Scientist: The target is a YmaF family protein from Desulfosporosinus, possibly just one domain of it: MRTGLTHVHSFSFVTSVNDQHSHTIAGQTSLGAAYGVSHVHCYKGTTSWNSGHVHYYSNITGPAIYLADGSHVHCHRGTTAMENNHSHSYCGTDYPSC

The starting antibody Fv, numbered sequentially along each chain, is: VH: EVQLVESGGGLVQPGGSLRLSCAASEFDFAMSPMSWVRQAPGKGLEWVSVILGQFNTYYADSVKGRFTISRDNSKNTLYLQMNSLRAEDTGVYYCARDLNTEDPYWGQGTLVTVSS VL: DIQMTQSPSSLSASVGDRVTITCQASQDIYDLLNWYQQKPGKAPKLLIFDATDLHTGVPSRFSASGSGTDFTFTISSLQPEDIATYYCHQHAYEPYTFGQGTRLEIK

Folding the sequences together gives this model.
């Protein structure tokens, strides 16, 4: 019934600076899940280690954004879990997939 | 079993504000799109809002600019902040998980009455 | 916004009758249409997802068909417990609108 549910996206982006440091968020999404006429991906993990800690993150992407070559990307936007009395925001797009 | 329990409904005057909560349990809340649907007394269902993840939000035109959907994944709780309430906002407000899938789940609803 | 128009708004039928409810979308929604049953004082219950697929545990007397803009929901042999209001719901495009509902009563 729906298409586009058999792929993942790799992602890598840097968080906001808070408490005088930042982290990298990198990994792969889940398989696609149908959402309206489009699809989304779940993603979770831990940030890179910095300043003695990591942060957990867990989120859902925005819908597919199609590129001219027929591949697509998704927006990732969120806030990490609190650790050491702070958190970080992030905003970026993942790498293209088909 | 999945549970969704709405709260925060009540009587409020036009122009007032109210914040609804929906406590979720027994599923991966952070990985589930969450929605609000309302039903005026004796009327049909009206979709209100959805949130995907933390920040991808969508609203019905009738509530845009007045209502804000949000979630706190650390507390497994969905929220609806309702401002500038009008009489036509009166109804039962349902919290729903995964409304766009083959396995949706609906709460029991909380009543909001907007009346002078 | 996509308007969802159900017909009829209400109907009355006898036990054992075949009941048909239709739903028309104001634009193409593919097969992204669900049918719900709601009994008084209860939350809606999904019967049919994506135009034709019977939800788990729903009796086989319920069925549905259609795609694009025209959709049909059928109860092949009406039972007393089928007294409810029935809604179609498109989930193709925000806002995810419902039909106005069809109130079904037993004669």
């Amino acid at each position: 019934m729906r298409t586009g549910l058999t792929h993942v996206h790799s992602f890598s982006f840097v968080t906001s600076v808070n408490d005088q440091h930042s982290h990298t968020i990198a990994g792969q999404t889940s398989l696609g899940a149908a959402y309206g006429v489009s699809h989304v991906h779940c993603y979770k993990g831990t940030t890179s280690w910095n300043s003695g800690h990591v942060h957990y993150y867990s989120n859902i992407t925005g819908p597919a954004i199609y590129l001219a070559d027929g591949s697509h990307v998704h927006c990732h936007r969120g806030t990490t879990a609190m650790e050491n009395n702070h958190s970080h925001s992030y905003c970026g797009t993942d790498y293209p997939s088909c | 079993e999945v549970q969704l329990v709405e709260s925060g409904g009540g009587l409020v005057q036009p122009g007032g504000s109210l914040r609804l909560s929906c406590a979720a349990s027994e599923f991966d809340f952070a990985m589930s799109p969450m929605s609000w649907v309302r039903q005026a007394p004796g009327k049909g269902l009206e979709w209100v809002s959805v949130i995907l993840g933390q920040f991808n939000t969508y609203y019905a035109d009738s509530v845009k600019g007045r209502f804000t959907i949000s979630r706190d994944n650390s507390k497994n709780t969905l929220y609806l902040q309702m401002n500038s309430l009008r009489a036509e906002d009166t109804g039962v407000y349902y919290c729903a998980r995964d409304l766009n899938t083959e396995d949706p789940y609906w709460g029991q609803g909380t009543l909001v009455t907007v009346s002078s | 916004d996509i308007q969802m128009t159900q017909s009829p708004s209400s109907l009355s039928a006898s036990v054992g009758d075949r009941v048909t409810i239709t739903c028309q979308a104001s634009q193409d929604i593919y097969d992204l249409l669900n049918w719900y049953q709601q009994k008084p004082g209860k939350a809606p219950k999904l019967l049919i997802f994506d135009a034709t697929d019977l939800h788990t545990g729903v009796p086989s007397r319920f069925s549905a068909s259609g795609s694009g803009t025209d959709f049909t929901f059928t109860i092949s042999s009406l039972q007393p417990e089928d007294i409810a209001t029935y809604y179609c719901h498109q989930h193709a495009y925000e806002p995810y609108t419902f039909g106005q509902g069809t109130r079904l009563e037993i004669k």

Colleague: Every structure here, and every gain, loss or lack of change, is computed rather than measured.

Scientist: With H: and L: marking the antibody's heavy and light chains, and target residues unprefixed, what does H:D28->Q + H:L52->D + L:Y93->W do?

Colleague: It ranks far worse. Originally H:D28 grazes K44, H:L52 lies against Y35 and L:Y93 against V37. The variant has no reliable pose, so its contacts are unknown. Putting a charge beside the Y35 ring may be costly, but the substitutions cannot be judged separately.

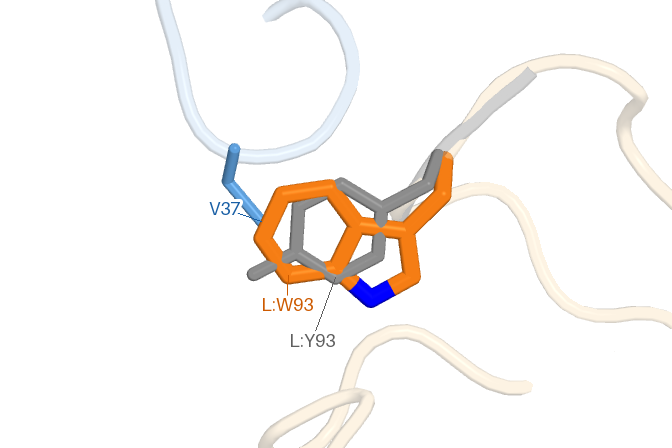
L:Y93->W near V37, overlaid on the earlier pose, with the old side chain gray, the new one orange and target residues blue. Only one of the repeated predictions is pictured each time, with dashes for its possible hydrogen bonds; the description keeps to bonds found in a majority of the models.

Scientist: How about H:A30->Q + H:F55->A + L:A92->R?

Colleague: Predicted binding is much weaker, with no dependable placement. H:A30 normally skims S58 and I60, H:F55 covers R77 and G78, and L:A92 makes a backbone-to-backbone hydrogen bond with V37. Removing the ring plausibly gives up useful packing, while the longer side chains may not fit.

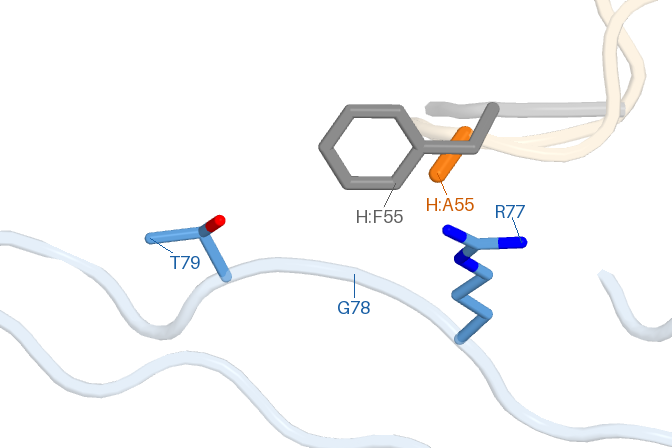
H:F55->A with target R77, G78 and T79.

Scientist: And H:L52->F + H:Y58->D + L:A92->S?

Colleague: That is far inferior by the score, and its pose is uncertain. H:L52 and, more lightly, H:Y58 both meet Y35 in the starting design, so enlarging one and charging the other could spoil that residue's surroundings. Whether serine keeps the L:A92 bond to V37 is unknown.

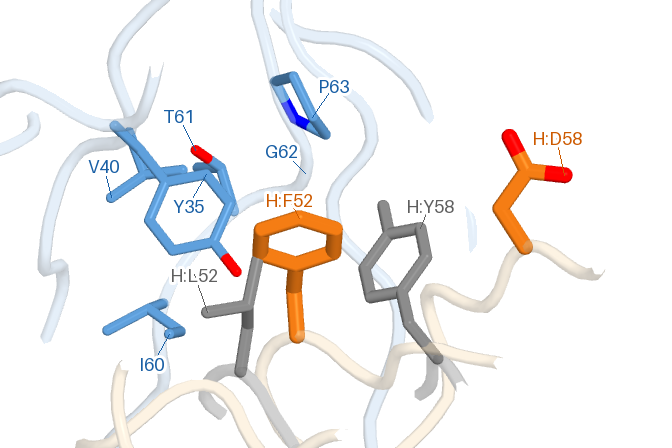
H:L52->F + H:Y58->D with target Y35, V40 and I60 to P63.

Scientist: What comes of H:M31->A + H:P33->V + L:E94->Y?

Colleague: A much worse ranking, with no trustworthy pose. All three original residues support the interface: H:M31 against C42, S58 and N59, H:P33 against I60, and L:E94 through packing and a hydrogen bond with Y35. Alanine lacks methionine's reach and tyrosine lacks the carboxylate, so several supports may fail together.

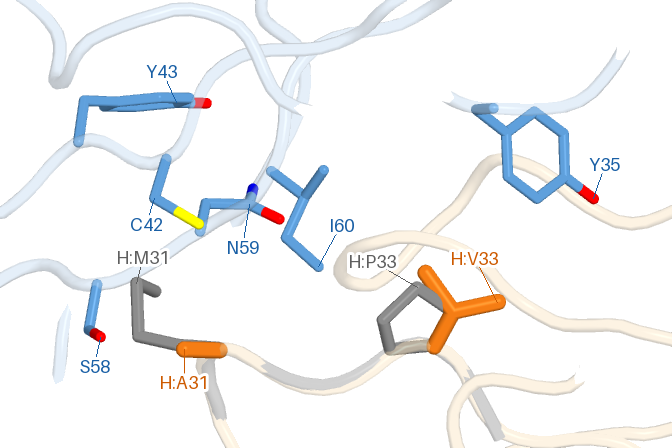
H:M31->A + H:P33->V overlaid on the earlier pose, near Y35, C42, S58, N59 and I60.

Scientist: What about H:N100->V + L:A92->Y + L:Y93->W?

Colleague: This is predicted to bind far more weakly, and cannot be placed with confidence. H:N100, in CDR-H3, ordinarily rests on Y35, while L:A92 and L:Y93 hold V37. Two larger side chains next to each other might crowd that target loop.

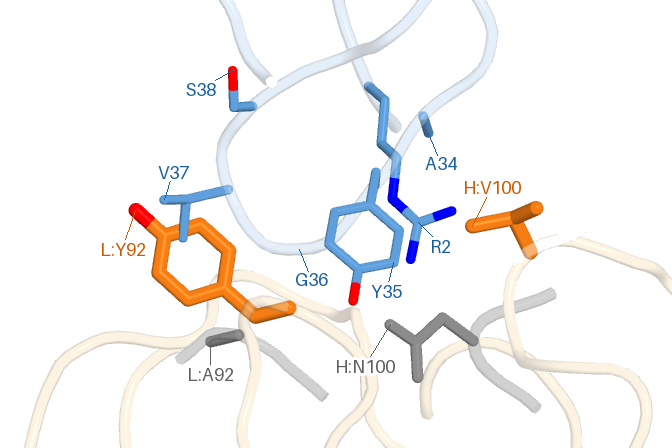
H:N100->V + L:A92->Y overlaid on the earlier pose, near R2 and A34 to S38.

Scientist: How does H:L52->M + L:Y30->I + L:D53->E fare?

Colleague: It ranks worse. H:M52 packs against Y35 as leucine does, and L:53 has no lasting target contact either way. The visible difference is that L:I30 only brushes V37, where tyrosine sits against it. That suggests the broad ring is useful.

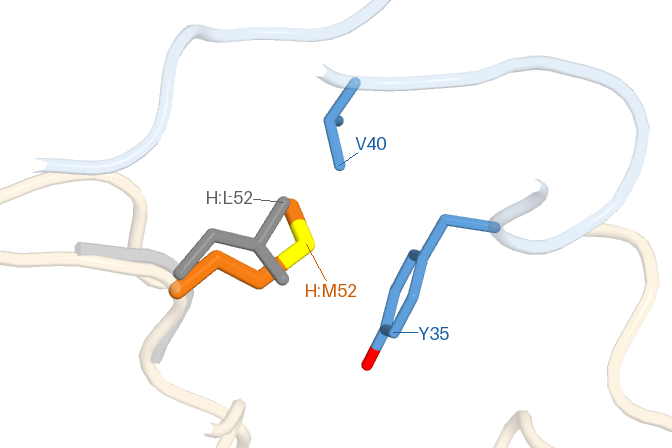
H:L52->M with target Y35 and V40.

Scientist: And H:L52->F + L:Y30->M + L:D31->V?

Colleague: By the score it is greatly inferior, with no settled pose. L:D31 has no steady contact at this stage, so the likelier causes are the altered packing of H:52 on Y35 and L:30 on V37. The starting sequence remains the working design.

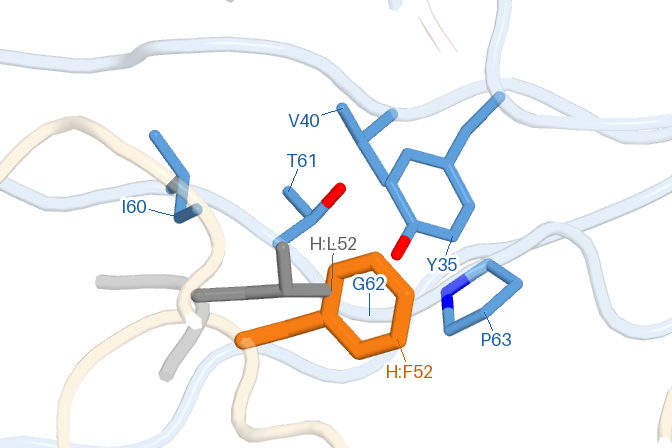
H:L52->F with target Y35, V40 and I60 to P63.

Scientist: What happens with H:Q54->L + H:N100->F + L:D50->W?

Colleague: The ranking falls sharply, and the pose is unreliable. H:Q54's side chain normally hydrogen-bonds to the backbone of S58 and T79, and L:D50 forms a salt bridge with R2. Leucine and tryptophan cannot reproduce those interactions, and phenylalanine adds bulk where H:N100 meets Y35.

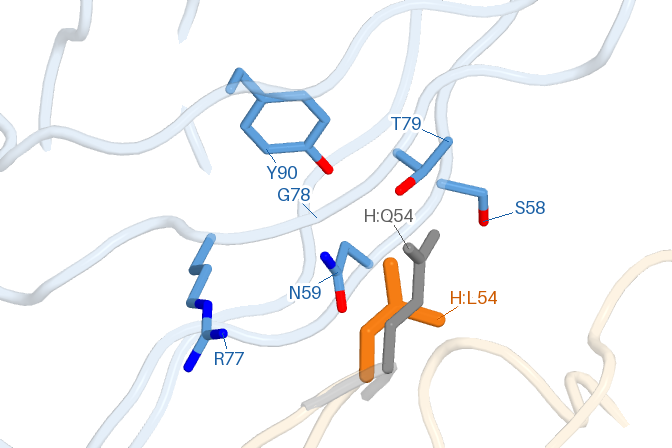
H:Q54->L overlaid on the earlier pose, near S58, N59, R77 to T79 and Y90.

Scientist: What does H:N56->W + H:T101->Q + H:P104->G give?

Colleague: It ranks better and becomes the working design. H:N56 hardly reaches I60, T61 and G62, whereas tryptophan spreads over T61, G62, C75, H76 and R77, bridging a loop and a strand. H:Q101 hydrogen-bonds to the A34 backbone, where threonine has no steady contact. H:N100 gains a bond to the G36 backbone, though H:F55 loses G78. H:104 has no lasting contact before or after. The added packing and bonds probably share the credit.

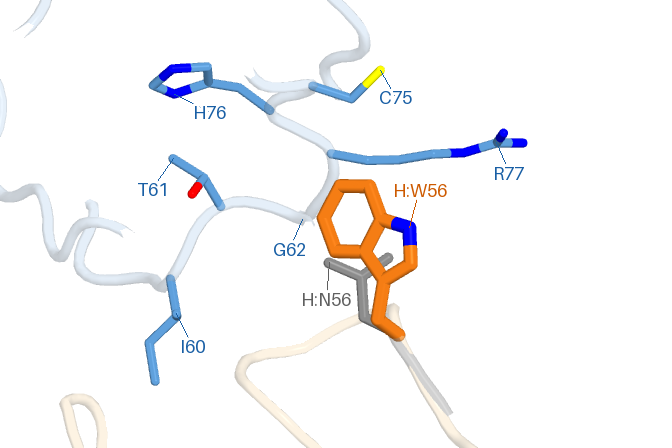
H:N56->W with target I60 to G62 and C75 to R77.

Scientist: From there, how is H:G53->T + H:Y58->F + H:N100->H?

Colleague: Much weaker binding is predicted. H:T53 packs against I60, which glycine only skims, and H:W56 picks up P63. But H:F58 eases off Y35, and H:H100 keeps Y35 while losing the G36 bond. H:Q54 also loses its S58 and N59 contacts, perhaps displaced by the new side chain next door.

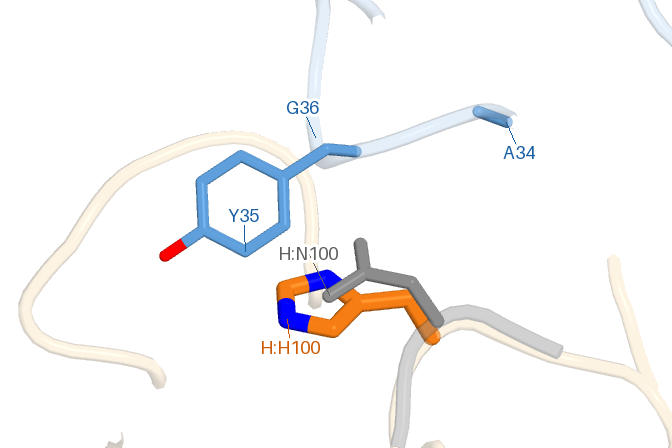
H:N100->H with target A34, Y35 and G36.

Scientist: And H:A30->S + L:L32->Y + L:Y96->E?

Colleague: That is superior by the score, so all three carry forward. H:S30's hydroxyl turns a glancing contact into a hydrogen bond with S58. L:Y32 keeps leucine's packing on V37, extends it to G36 and hydrogen-bonds to R2. L:E96 largely gives up tyrosine's contact with Y35, so it may be tolerated rather than helpful.

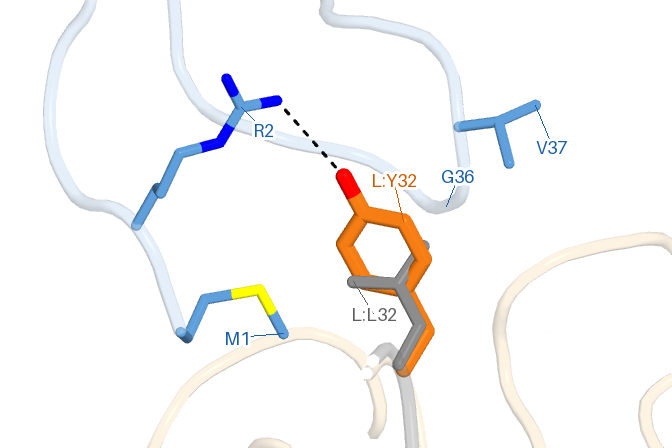
L:L32->Y with target M1, R2, G36 and V37.

Scientist: What about H:M31->L + H:L52->I + H:Q101->Y?

Colleague: It ranks far worse and has no credible pose. In the working design H:M31 meets C42, H:L52 meets Y35 and P63, and H:Q101 bonds to A34. The first two substitutions preserve hydrophobicity but change shape, and the third removes the bonding amide. Any of them could be responsible.

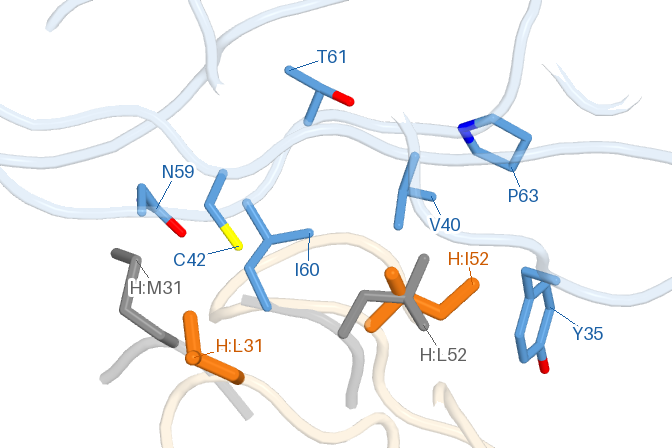
H:L52->I + H:M31->L with target Y35, V40, C42, N59, I60, T61 and P63.

Scientist: How does H:V50->Y + L:F49->V + L:D53->Q turn out?

Colleague: It is expected to bind much more weakly. H:Y50 packs against Y35, which valine just grazes, and H:P33 gains Y35 too. However, H:Q54 loses its S58 bond and H:W56 loses H76 and R77, so the added bulk may shift the interface. Neither light-chain position has a steady target contact, though framework L:F49 could matter indirectly.

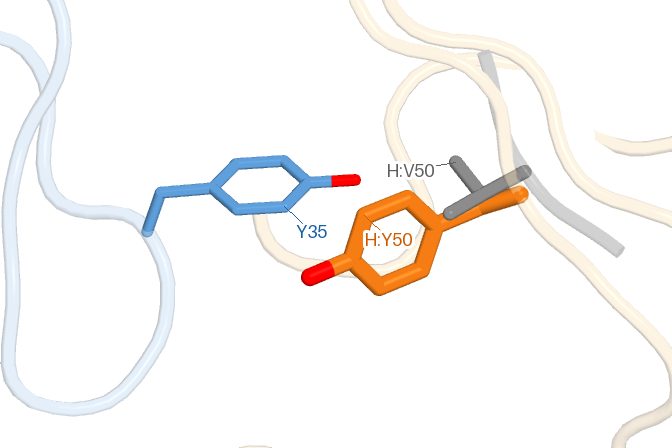
H:V50->Y with target Y35.

Scientist: And H:S30->H + H:L52->F + H:F55->Y?

Colleague: It comes out far inferior by the score, without a convincing pose. These substitutions enlarge the residues at S58, at Y35 and P63, and at R77, respectively. Every variant containing H:F52 loses its pose, which hints at limited room, although it never appears alone.

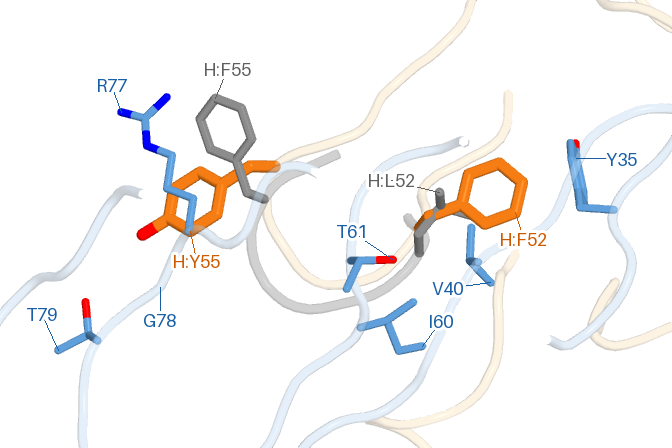
H:L52->F + H:F55->Y with target Y35, V40, I60, T61 and R77 to T79.

Scientist: What does H:S32->R + H:N100->Q + L:D50->Y do?

Colleague: Tighter binding is predicted, and this becomes the working design. H:Q100 retains both the Y35 packing and the G36 backbone bond, while H:R32, like serine, only skirts I60. L:D50 by this stage packs against M1 and bonds to its backbone; tyrosine instead lies against R2. An aromatic ring suits arginine's flat, charged end, which may explain the gain, but this step does not isolate it.

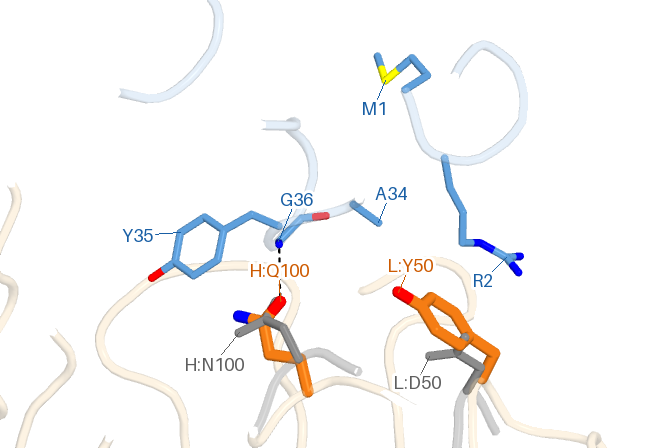
H:N100->Q + L:D50->Y with target M1, R2 and A34 to G36.

Scientist: How about H:R32->N + H:Q54->G + L:A92->G?

Colleague: That ranks much worse. H:N32 still brushes I60, and L:G92 keeps the backbone bond with V37. H:G54, though, barely reaches N59, losing glutamine's packing on N59 and G78 and its bonds with N59 and T79. That is the likeliest cause. Elsewhere H:M31 trades S58 for K44, and H:W56 gains P63.

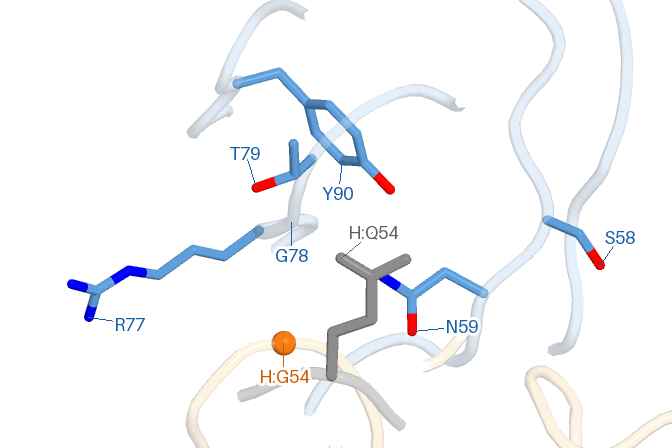
H:Q54->G with target S58, N59, R77 to T79 and Y90.

Scientist: And H:Q54->E + H:Q100->H + L:Y32->F?

Colleague: It is inferior by the score. H:E54 keeps contact with G78 and T79, but its backbone bond and packing with N59 give way to a side-chain bond. H:H100 stays on Y35 and again lacks the G36 bond. L:F32 preserves the packing on R2, G36 and V37, while H:M31 and H:W56 shift as in the previous step. The changes at H:54 and H:100 are the more plausible causes.

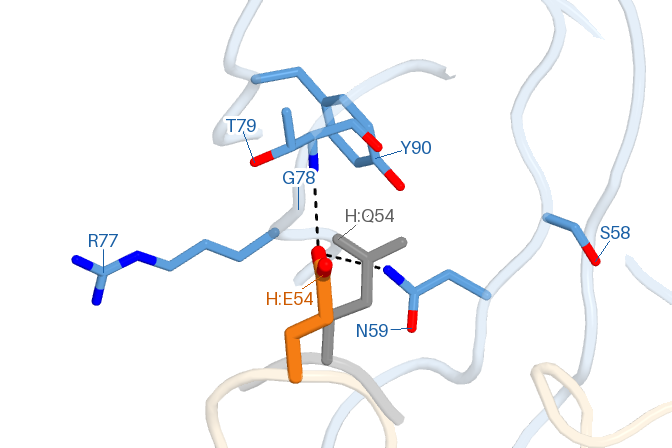
H:Q54->E with target S58, N59, R77 to T79 and Y90.

Scientist: Which design is best overall?

Colleague: The one combining H:A30->S + H:S32->R + H:N56->W + H:N100->Q + H:T101->Q + H:P104->G + L:L32->Y + L:D50->Y + L:Y96->E. It ranks far better than the start, and its predicted interface is confident.

Its sequence is: VH: EVQLVESGGGLVQPGGSLRLSCAASEFDFSMRPMSWVRQAPGKGLEWVSVILGQFWTYYADSVKGRFTISRDNSKNTLYLQMNSLRAEDTGVYYCARDLQQEDGYWGQGTLVTVSS VL: DIQMTQSPSSLSASVGDRVTITCQASQDIYDYLNWYQQKPGKAPKLLIFYATDLHTGVPSRFSASGSGTDFTFTISSLQPEDIATYYCHQHAYEPETFGQGTRLEIK

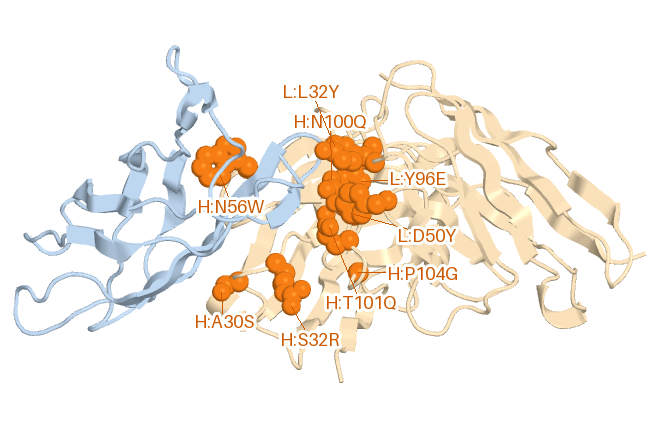
The whole final complex, with the target pale blue, the antibody pale orange and side chains that differ from the start as orange spheres.

Scientist: So what does this target want from a binder?

Colleague: The substitutions come in groups, so individual preferences are inferences. Around A34 to V37, the predictions favor leucine at H:52 and glutamate at L:94 against Y35, amides at H:100 and H:101 bonding to the target backbone, and a small L:92 whose backbone pairs with V37. Tyrosines at L:30, L:32 and L:93 pack against V37. R2 is met by L:Y32, L:Y50 and a salt bridge from L:D31.

On the neighboring strands, they favor glutamine at H:54 linking N59 to T79, tryptophan at H:56 spanning T61, G62 and C75 to R77, and phenylalanine at H:55 on R77. A small hydroxyl at H:30 bonds to S58, while H:M31 covers C42 and S58, and H:P33 covers I60.

The predictions disfavor replacing H:L52 or H:Q54, putting histidine or a hydrophobic residue at H:100, and adding bulk at H:50 or H:53, where extra packing comes with lost contacts elsewhere. Larger side chains do best where they reach new surface while leaving the bonds to the target backbone largely intact.